Engineer: What is the target?

Analyst: An Escherichia coli protein containing an HNH endonuclease signature motif, possibly just one domain of it.

Engineer: And the site?

Analyst: A patch of strands and loops, met by a nanobody's CDR2 and CDR3. Every structure and binding effect here is a computed guess, presumably reasonable but never measured.

Engineer: The target sequence is: MLTQEELKRVLRYNHETGIFIWIKSVAKRIAVGDVAGNLDPAGYIRIRYKGCLYRAHTLAWLYHYGEFPCMDVDHIDCNKTNNPIANLRLATKHENAT

The starting nanobody is: QVQLVESGGGLVQAGGSLRLSCAASERTSSIFTMGWFRQAPGKEREFVAAILWNIGKTDYADSVKGRFTISRDNNKNTISLQMNSLKPEDTAVYYCAAADRSSLDRSEEFFDHWGQGTQVTVSS

Predicted complex (target, then binder):
């Protein structure tokens, strides 16, 4: 299971831009400083690490708060690729107003 | 190697619009950057806009924010620059540029491939 500690050893997250940058060369074609991720068919950004695909907004939550989100993460501006932590909120349809 | 071909330049009245296109002969990977620079007579070439292909993030020089929009065509190795509300100060040769890596680096040295340029002239 990926931890915040391990995540911070391989990626740097900029909370203002929402962008992850590789800080460790985890594969032949990855250089330190490269922007991590690719758009998936649903319009989210995915980051591959050790054979697993993670949504970038989920990793932003882990990076900032220290644990994976316990419910859906919503994009406040409805832009699926805009992942600054300030644009992310835990929500269910019943509890979104709080 | 990679060839970049710009099109869409021309003469337009102030306040008008133009759409530039840049086609790449090939794409070496999904991890790269494409963008636009411009050079007015007697001035240094300056950054205009870029798109990080892998995540779709755009970056704009302050002088063009809100007026210019960079976009990509996923089915083609093509980017476009929609230029609205054009000003005489936008008059320049516009160059398409590409890098084989993905970064928010705006420097000319970051970009590995350059087009020949297309003239945009905005009359007052």
């Amino acid at each position: 299971m990926l931890t915040q500690e391990e995540l911070k050893r391989v990626l740097r997250y900029n909370h203002e831009t929402g962008i992850f940058i590789w800080i460790k060369s985890v594969a032949k074609r990855i250089a330190v400083g490269d922007v991590a991720g690719n758009l998936d068919p649903a319009g989210y950004i995915r980051i591959r690490y050790k054979g697993c695909l993670y949504r970038a907004h989920t990793l932003a939550w882990l990076y900032h708060y220290g644990e994976f989100p316990c419910m859906d993460v919503d994009h406040i501006d409805c832009n699926k690729t805009n992942n600054p932590i300030a644009n992310l909120r835990l929500a269910t349809k019943h509890e979104n107003a709080t | 190697q990679v060839q970049l071909v710009e099109s869409g330049g021309g003469l337009v009245q102030a306040g008008g619009s133009l759409r530039l296109s840049c086609a790449a002969s090939e794409r070496t990977s999904s991890i790269f950057t494409m963008g636009w620079f411009r050079q007015a007579p007697g001035k240094e070439r300056e950054f205009v806009a870029a798109i990080l292909w892998n995540i779709g993030k755009t970056d704009y020089a302050d002088s063009v924010k809100g007026r210019f929009t960079i976009s990509r065509d996923n089915n083609k190795n093509t980017i476009s620059l929609q230029m609205n509300s054009l000003k005489p100060e936008d008059t320049a040769v516009y160059y398409c540029a590409a890098a084989d890596r993905s970064s928010l680096d705006r420097s000319e040295e970051f970009f590995d491939h350059w087009g020949q340029g297309t003239q945009v002239t905005v009359s007052s």

How do they meet?

Analyst: Numbering runs sequentially along each chain, with no antibody scheme. In CDR2, Leu52 rests on target Val35, Lys57 on target Ile19, and Ile55 against both, plus Gly37 and Ile45. Asn54 hydrogen-bonds to the target backbone at Val35, Gly37 and Leu39. In CDR3, Arg101 forms a salt bridge with target Asp34 and bonds to Val32's backbone, Ser102 pairs backbones with Val35, and Leu104 touches Ile19.

Engineer: Each round alters the running best. Are the binder substitutions Ile55 to Phe and Ser102 to Lys harmful or helpful?

Analyst: Very harmful, the predictions suggest. Neither old contact can be followed, because the binder has no reliable placement. A phenyl ring may be too bulky for Ile55's hydrophobic niche, though Lys102 could contribute.

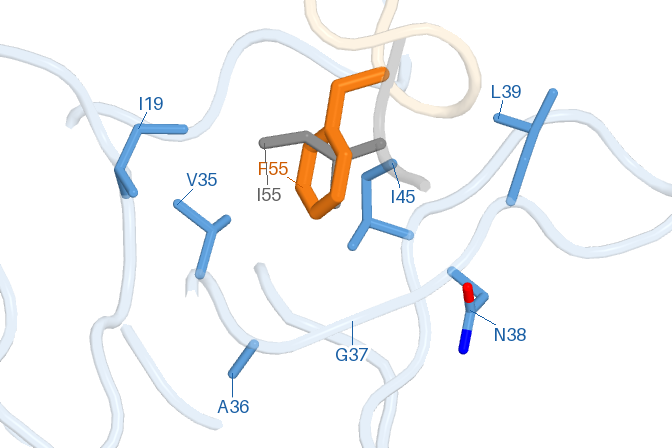
Ile55 to Phe near target Ile19, Val35, Gly37 and Ile45, with the old side chain gray, the new one orange and target residues blue. Dashes in these pictures mark polar contacts in a single prediction; some don't hold up in repeat predictions, and the text doesn't count them.

Engineer: Do Ser30 to Pro and Ile55 to Val tighten or loosen the modelled complex?

Analyst: They loosen it. The shorter Val55 no longer reaches target Ile19, and Pro30 loses serine's faint touch on Asn38. Binder Arg101 releases Val32, while Lys57 gains a bond to Thr17's backbone. Valine may underfill the niche, but proline could also distort CDR1.

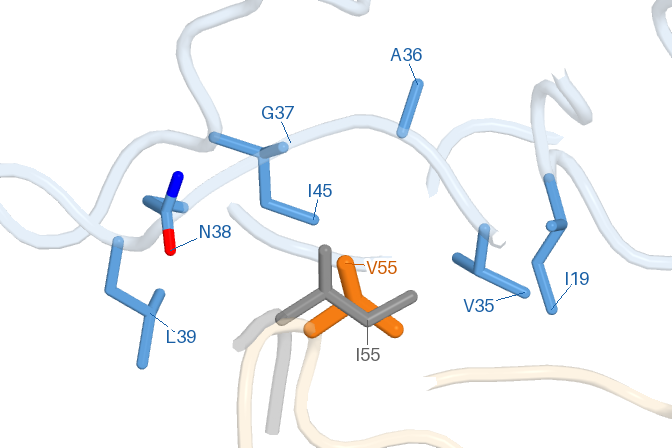
Ile55 to Val among target Ile19, Val35, Gly37 and Ile45.

Engineer: In what direction, if any, would Ser103 to Arg and Phe110 to Lys move binding?

Analyst: Upward, by prediction, making this the running best. Ser103 only grazes target Val35, whereas arginine lies against Gly33, bonds to the Val32 and Gly33 backbone, and forms a salt bridge with Asp34. Binder Arg101 gives up its Val32 bond. Position 110 makes no lasting contact either way, so the long cation meeting an acidic loop is the likelier cause.

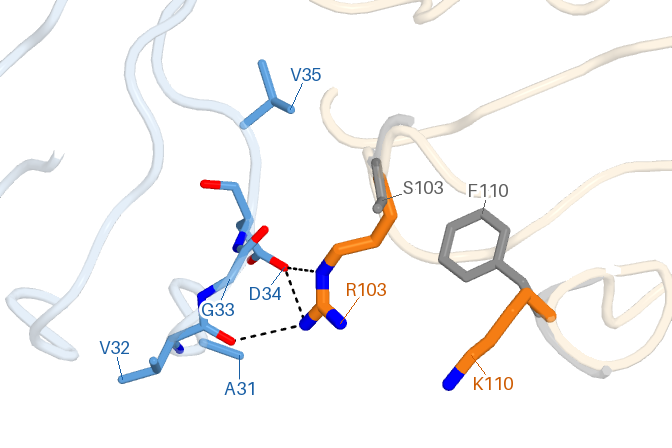
Ser103 to Arg and Phe110 to Lys, with target Val32, Gly33, Asp34 and Val35.

Engineer: Are Ile55 to Tyr and Leu104 to Ile an upgrade over the running best?

Analyst: No, a large predicted downgrade. Both original residues touch target Ile19, and the variant finds no dependable docking. Another ring at 55 may crowd the niche, though branching nearer the backbone at 104 could also matter.

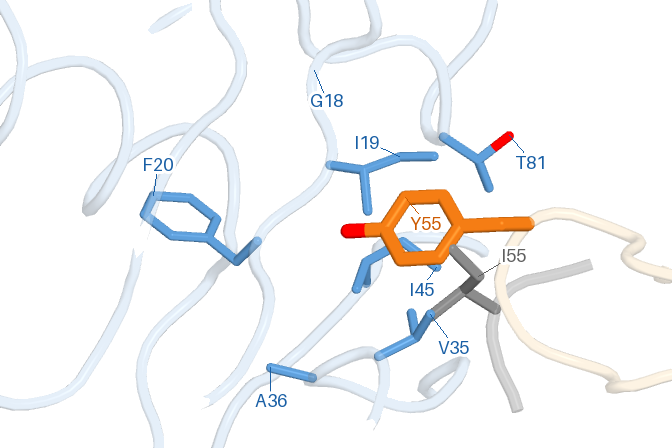
Ile55 to Tyr near target Ile19, Val35 and Ile45.

Engineer: Should I expect Leu52 to Val and Arg103 to Gly to leave binding intact, or change it?

Analyst: Expect a change, much for the worse. Val52 still touches target Val35, but Gly103 merely skims Ile19 and Val35, without arginine's bonds or salt bridge. Binder Ser102 loses its backbone pairing, and Lys57's new bond to target Asn82 doesn't compensate. Glycine plausibly both removes an anchor and slackens CDR3.

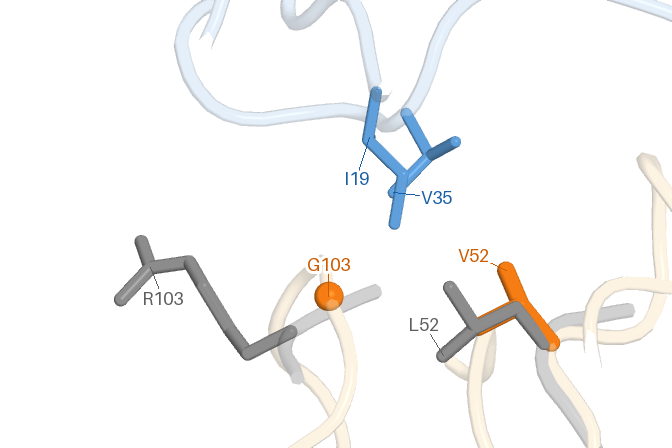
Arg103 to Gly and Leu52 to Val near target Ile19 and Val35, with the old binder laid onto the new pose.

Engineer: What would you anticipate from Lys57 to Tyr and Lys110 to Glu?

Analyst: A large predicted improvement, and both carry forward. Tyr57 rests on target Ile19 as lysine does, and binder Leu104 adds contact with Val35. A ring probably covers a hydrophobic side chain better than a flexible, charged lysine. Glu110 stays off the target, but its charge reversal could contribute.

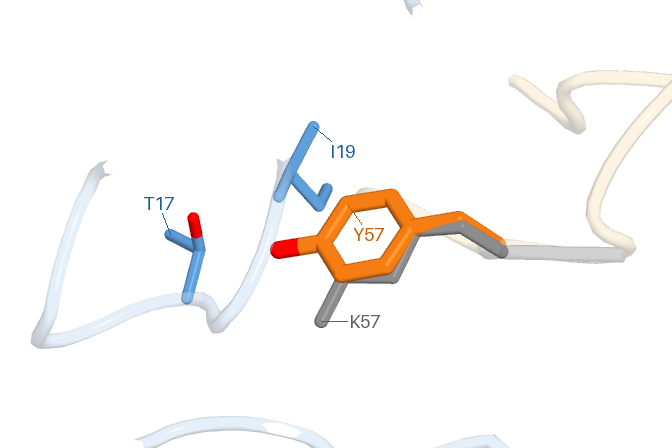
Lys57 to Tyr beside target Thr17 and Ile19.

Engineer: Would Asn54 to Ser and Arg103 to Tyr help or harm?

Analyst: Harm considerably, in the prediction. Ser54 keeps the backbone pairing with target Leu39 but loses the amide's bonds to Val35 and Gly37. Tyr103 still leans on Gly33, without the hydrogen bonds or the Asp34 salt bridge. Polar links vanish in both loops, so either could be responsible.

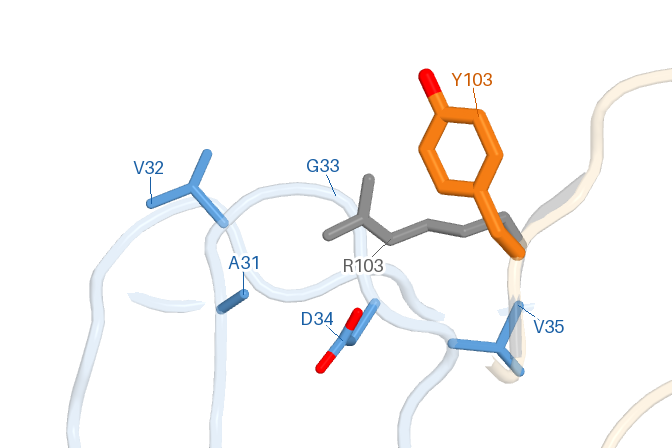
Arg103 to Tyr beside target Val32, Gly33 and Asp34.

Engineer: Is the modelled complex tighter or looser with Ile55 to Leu and Arg101 to His?

Analyst: Far looser, with no trustworthy arrangement. In the running best, Arg101 pairs with target Asp34 and bonds to Arg29's backbone, and histidine is shorter and mostly neutral. Leucine matches isoleucine's size but branches differently, so shape may matter at 55, although the histidine alone could explain this.

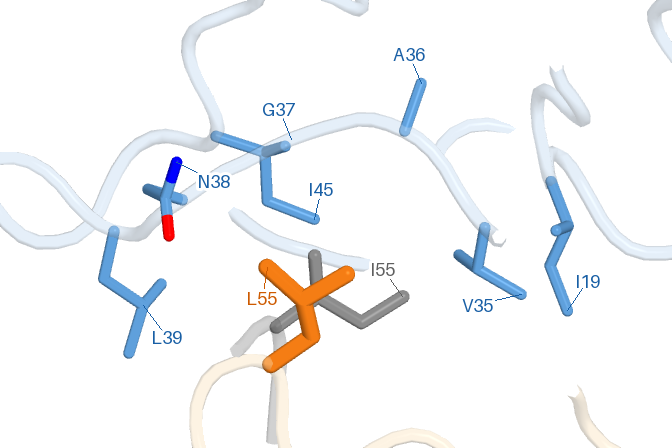
Ile55 to Leu among target Ile19, Val35, Gly37 and Ile45.

Engineer: Which way would Ser30 to Arg and Arg101 to Phe move binding?

Analyst: Sharply downward, by prediction. Arg30 loses serine's light touch on target Asn38, and Phe101 holds neither Asp34 nor Arg29. Binder Arg103 also slips off Gly33. An uncharged ring cannot form the salt bridge, which seems the greater loss.

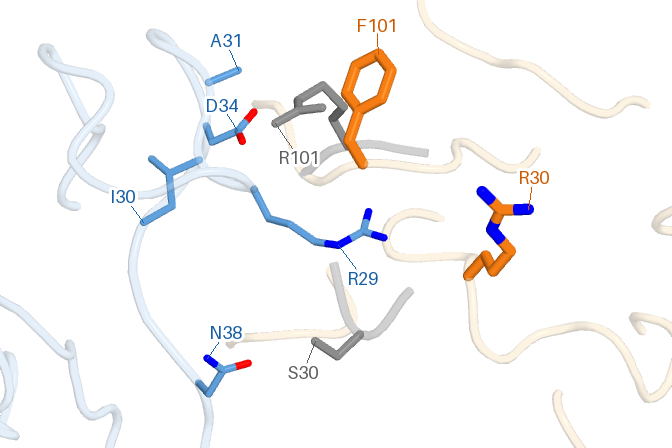
Arg101 to Phe and Ser30 to Arg, with target Arg29, Asp34 and Asn38.

Engineer: Do Asn54 to Ala and Arg103 to Ser improve on the running best?

Analyst: No, they're a steep predicted downgrade. Ala54 touches target Asn38 and keeps the Leu39 pairing, but a methyl cannot hydrogen-bond to Val35 or Gly37. Ser103 just brushes Val35, abandoning the Asp34 loop. Again the two losses can't be separated.

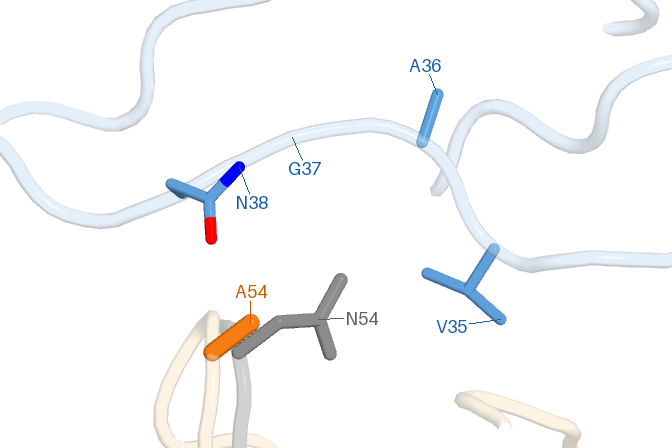
Asn54 to Ala beside target Val35, Gly37 and Asn38.

Engineer: Would binding stay intact with Tyr57 to Lys and Arg103 to Ser?

Analyst: It's predicted to change, greatly for the worse. Lys57 still meets target Ile19, while Ser103 only grazes Gly33 and Val35, with no salt bridge. This undoes part of each earlier gain, suggesting that at least one of these positions matters, since Glu110 remains.

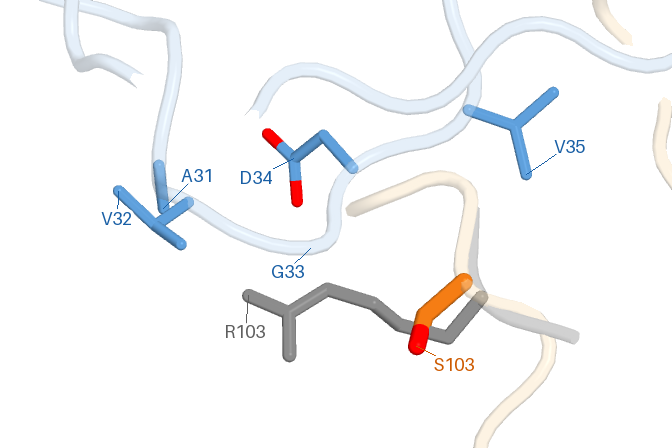
Arg103 to Ser beside target Gly33, Asp34 and Val35.

Engineer: What outcome do you anticipate for Trp53 to Leu and Gly56 to Asn?

Analyst: A predicted improvement, which becomes the running best. Leu53 lightly touches target Leu39, where tryptophan has no stable contact, and Asn56 grazes it as glycine does. Binder Arg103 actually loses its bonds to the target backbone, and Leu104 leaves Val35. The contacts don't explain the gain.

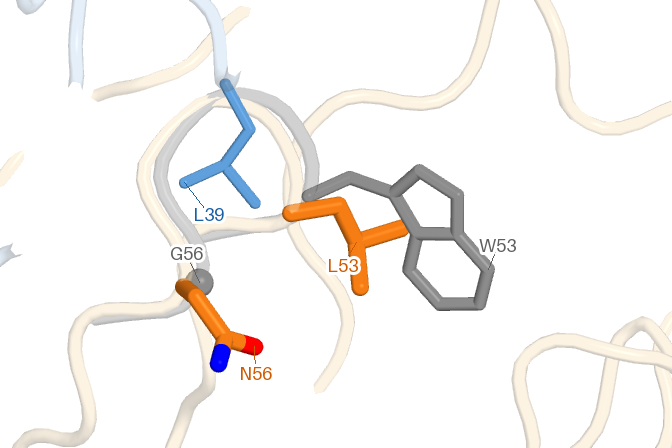
Gly56 to Asn and Trp53 to Leu near target Leu39.

Engineer: Are Ser107 to Lys and Glu108 to Pro helpful or harmful?

Analyst: Neither, the predictions suggest, so the running best stands. Both positions stay clear of the target before and after. Binder Arg103 regains its bond to target Val32 without evident benefit.

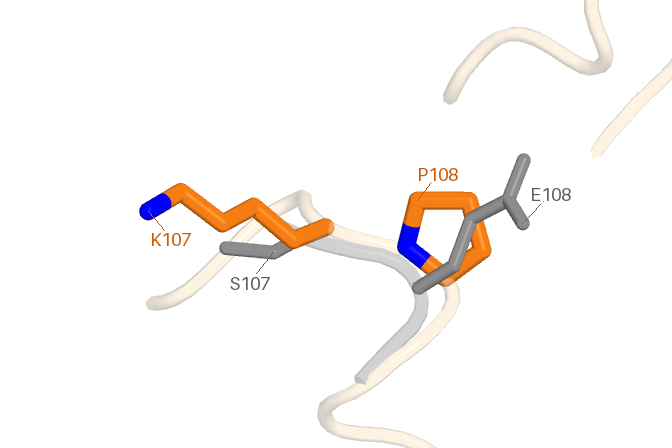
Ser107 to Lys and Glu108 to Pro, with no target residue close enough to draw.

Engineer: Do Phe32 to Lys and Ser107 to Lys tighten or loosen things?

Analyst: Neither; modelled binding is about unchanged, and they aren't kept. Neither binder position engages the target, so the added positive charges presumably have no partner.

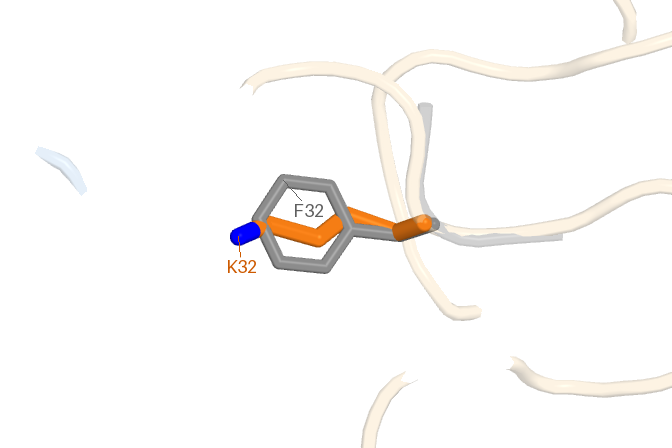
Phe32 to Lys, with no target residue near enough to show.

Engineer: Where would Leu53 to Phe and Ser102 to Lys take binding?

Analyst: Downward, by prediction. Phe53 loses the light touch on target Leu39. Lys102 keeps the Val35 pairing, which uses only backbone atoms. Binder Arg103 regains its Val32 and Gly33 bonds, but Arg101 loses its Asp34 salt bridge, perhaps disturbed by the neighbouring cation. Since Lys102 docks here, Phe55 looks the likelier problem in the first round.

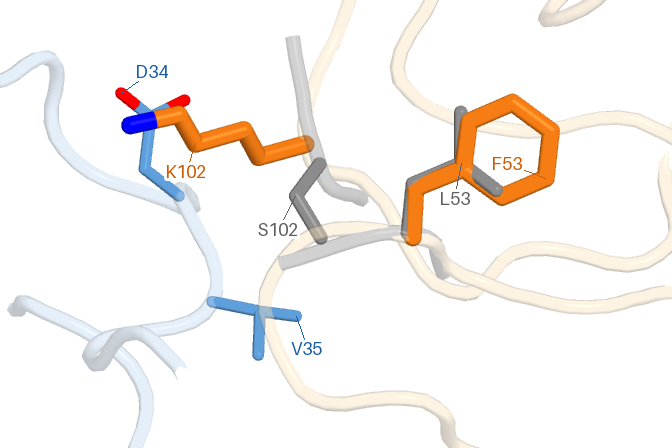
Ser102 to Lys and Leu53 to Phe, with target Asp34 and Val35.

Engineer: Are Ala99 to Arg and Glu108 to Pro an upgrade?

Analyst: No, a predicted sideways move, and not adopted. Neither position holds the target, old or new. Binder Arg103 recovers its bonds to Val32 and Gly33, while Ile55 and Leu104 lose target Ile19. Those shifts may cancel, or simply matter little.

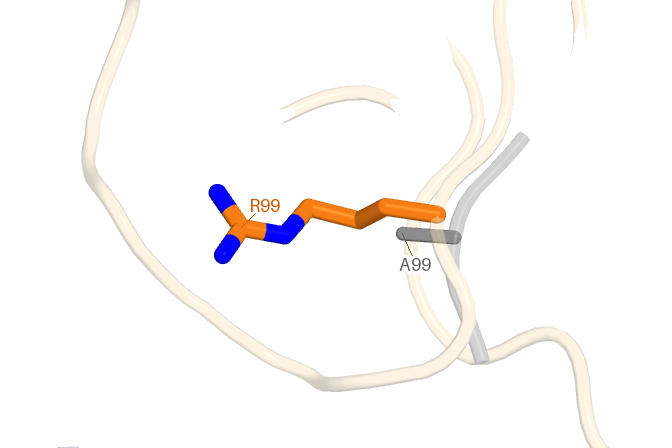
Ala99 to Arg, with no target residue within drawing range.

Engineer: Should binding hold steady or change with Arg101 to Asp and Ser102 to Leu?

Analyst: Expect it to become much worse, with no credible placement for the binder. Asp101 would put a negative charge where arginine pairs with target Asp34, so repulsion is a reasonable inference. Leu102's bulk may also disturb the backbone pairing with Val35.

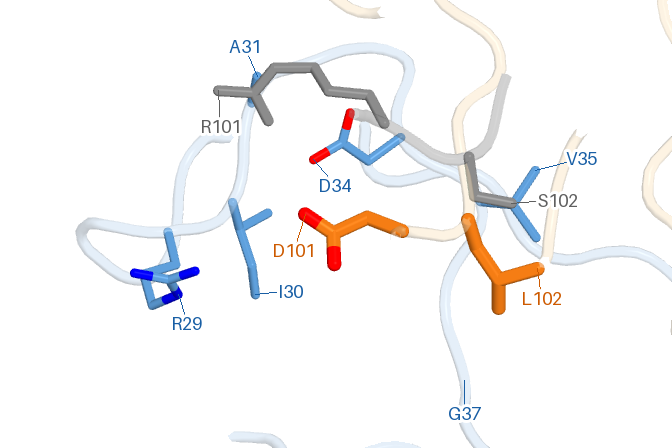
Ser102 to Leu and Arg101 to Asp near target Arg29, Asp34 and Val35.

Engineer: And what would you anticipate from Phe32 to Lys with Ala99 to Arg?

Analyst: Essentially no predicted change, so the running best stays. Both positions remain off the interface. Binder Arg103 again bonds to Val32 and Gly33 while Ile55 leaves target Ile19, so losing that contact may not fully explain the earlier Val55 result.

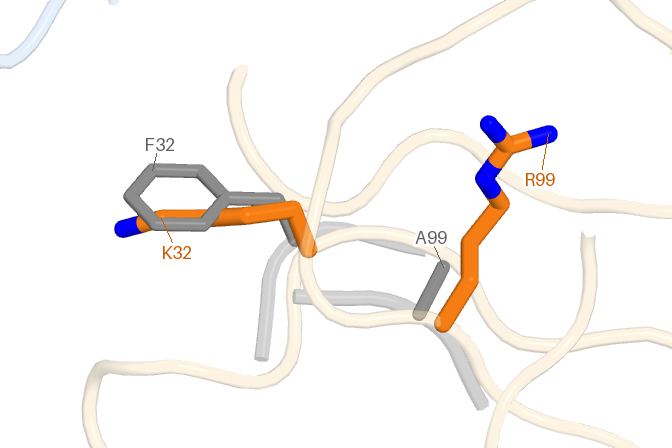
Phe32 to Lys and Ala99 to Arg, with no target residue close enough to appear.

Engineer: Do Ile55 to Glu and Ser102 to Asn harm or help?

Analyst: They're predicted to harm severely, leaving the docking uncertain. Glutamate would bury a charge among target Ile19, Val35 and Ile45, which is probably costly. Asn102 could in principle keep serine's backbone pairing, but its effect isn't isolated.

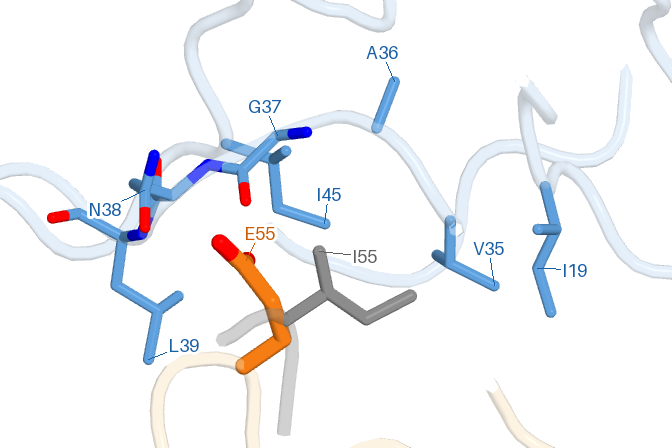
Ile55 to Glu among target Ile19, Val35, Gly37 and Ile45, with the variant laid onto the earlier design's pose.

Engineer: Which design is best overall?

Analyst: The one from the twelfth round, carrying Trp53 to Leu, Gly56 to Asn, Lys57 to Tyr, Ser103 to Arg and Phe110 to Glu. Its interface is confidently modelled, and its predicted binding is far better than the start's.

Its sequence is: QVQLVESGGGLVQAGGSLRLSCAASERTSSIFTMGWFRQAPGKEREFVAAILLNINYTDYADSVKGRFTISRDNNKNTISLQMNSLKPEDTAVYYCAAADRSRLDRSEEEFDHWGQGTQVTVSS

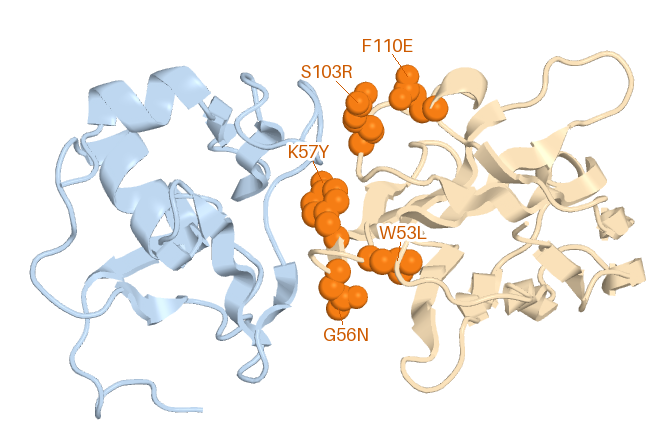
The whole final complex, with the target pale blue, the binder pale orange and side chains that differ from the start as orange spheres.

Engineer: So what does this target want from a binder?

Analyst: The predictions favor hydrophobic cover for target Ile19, Val35 and Ile45, from binder Leu52, Ile55, Tyr57 and Leu104. They favor Asn54's amide against the target backbone, arginines at 101 and 103 for Asp34, and a small Ser102 pairing backbones with Val35. Leu53 and Asn56 are favored together for unclear reasons, while the changes tried at binder positions 32, 99, 107 and 108 make little difference.

Substitutions always come in pairs here, so individual roles remain inferences. With that caveat, the predictions argue against rings, charge or even close relatives of isoleucine at 55, shortening Asn54, enlarging Ser102, and removing either arginine's positive charge.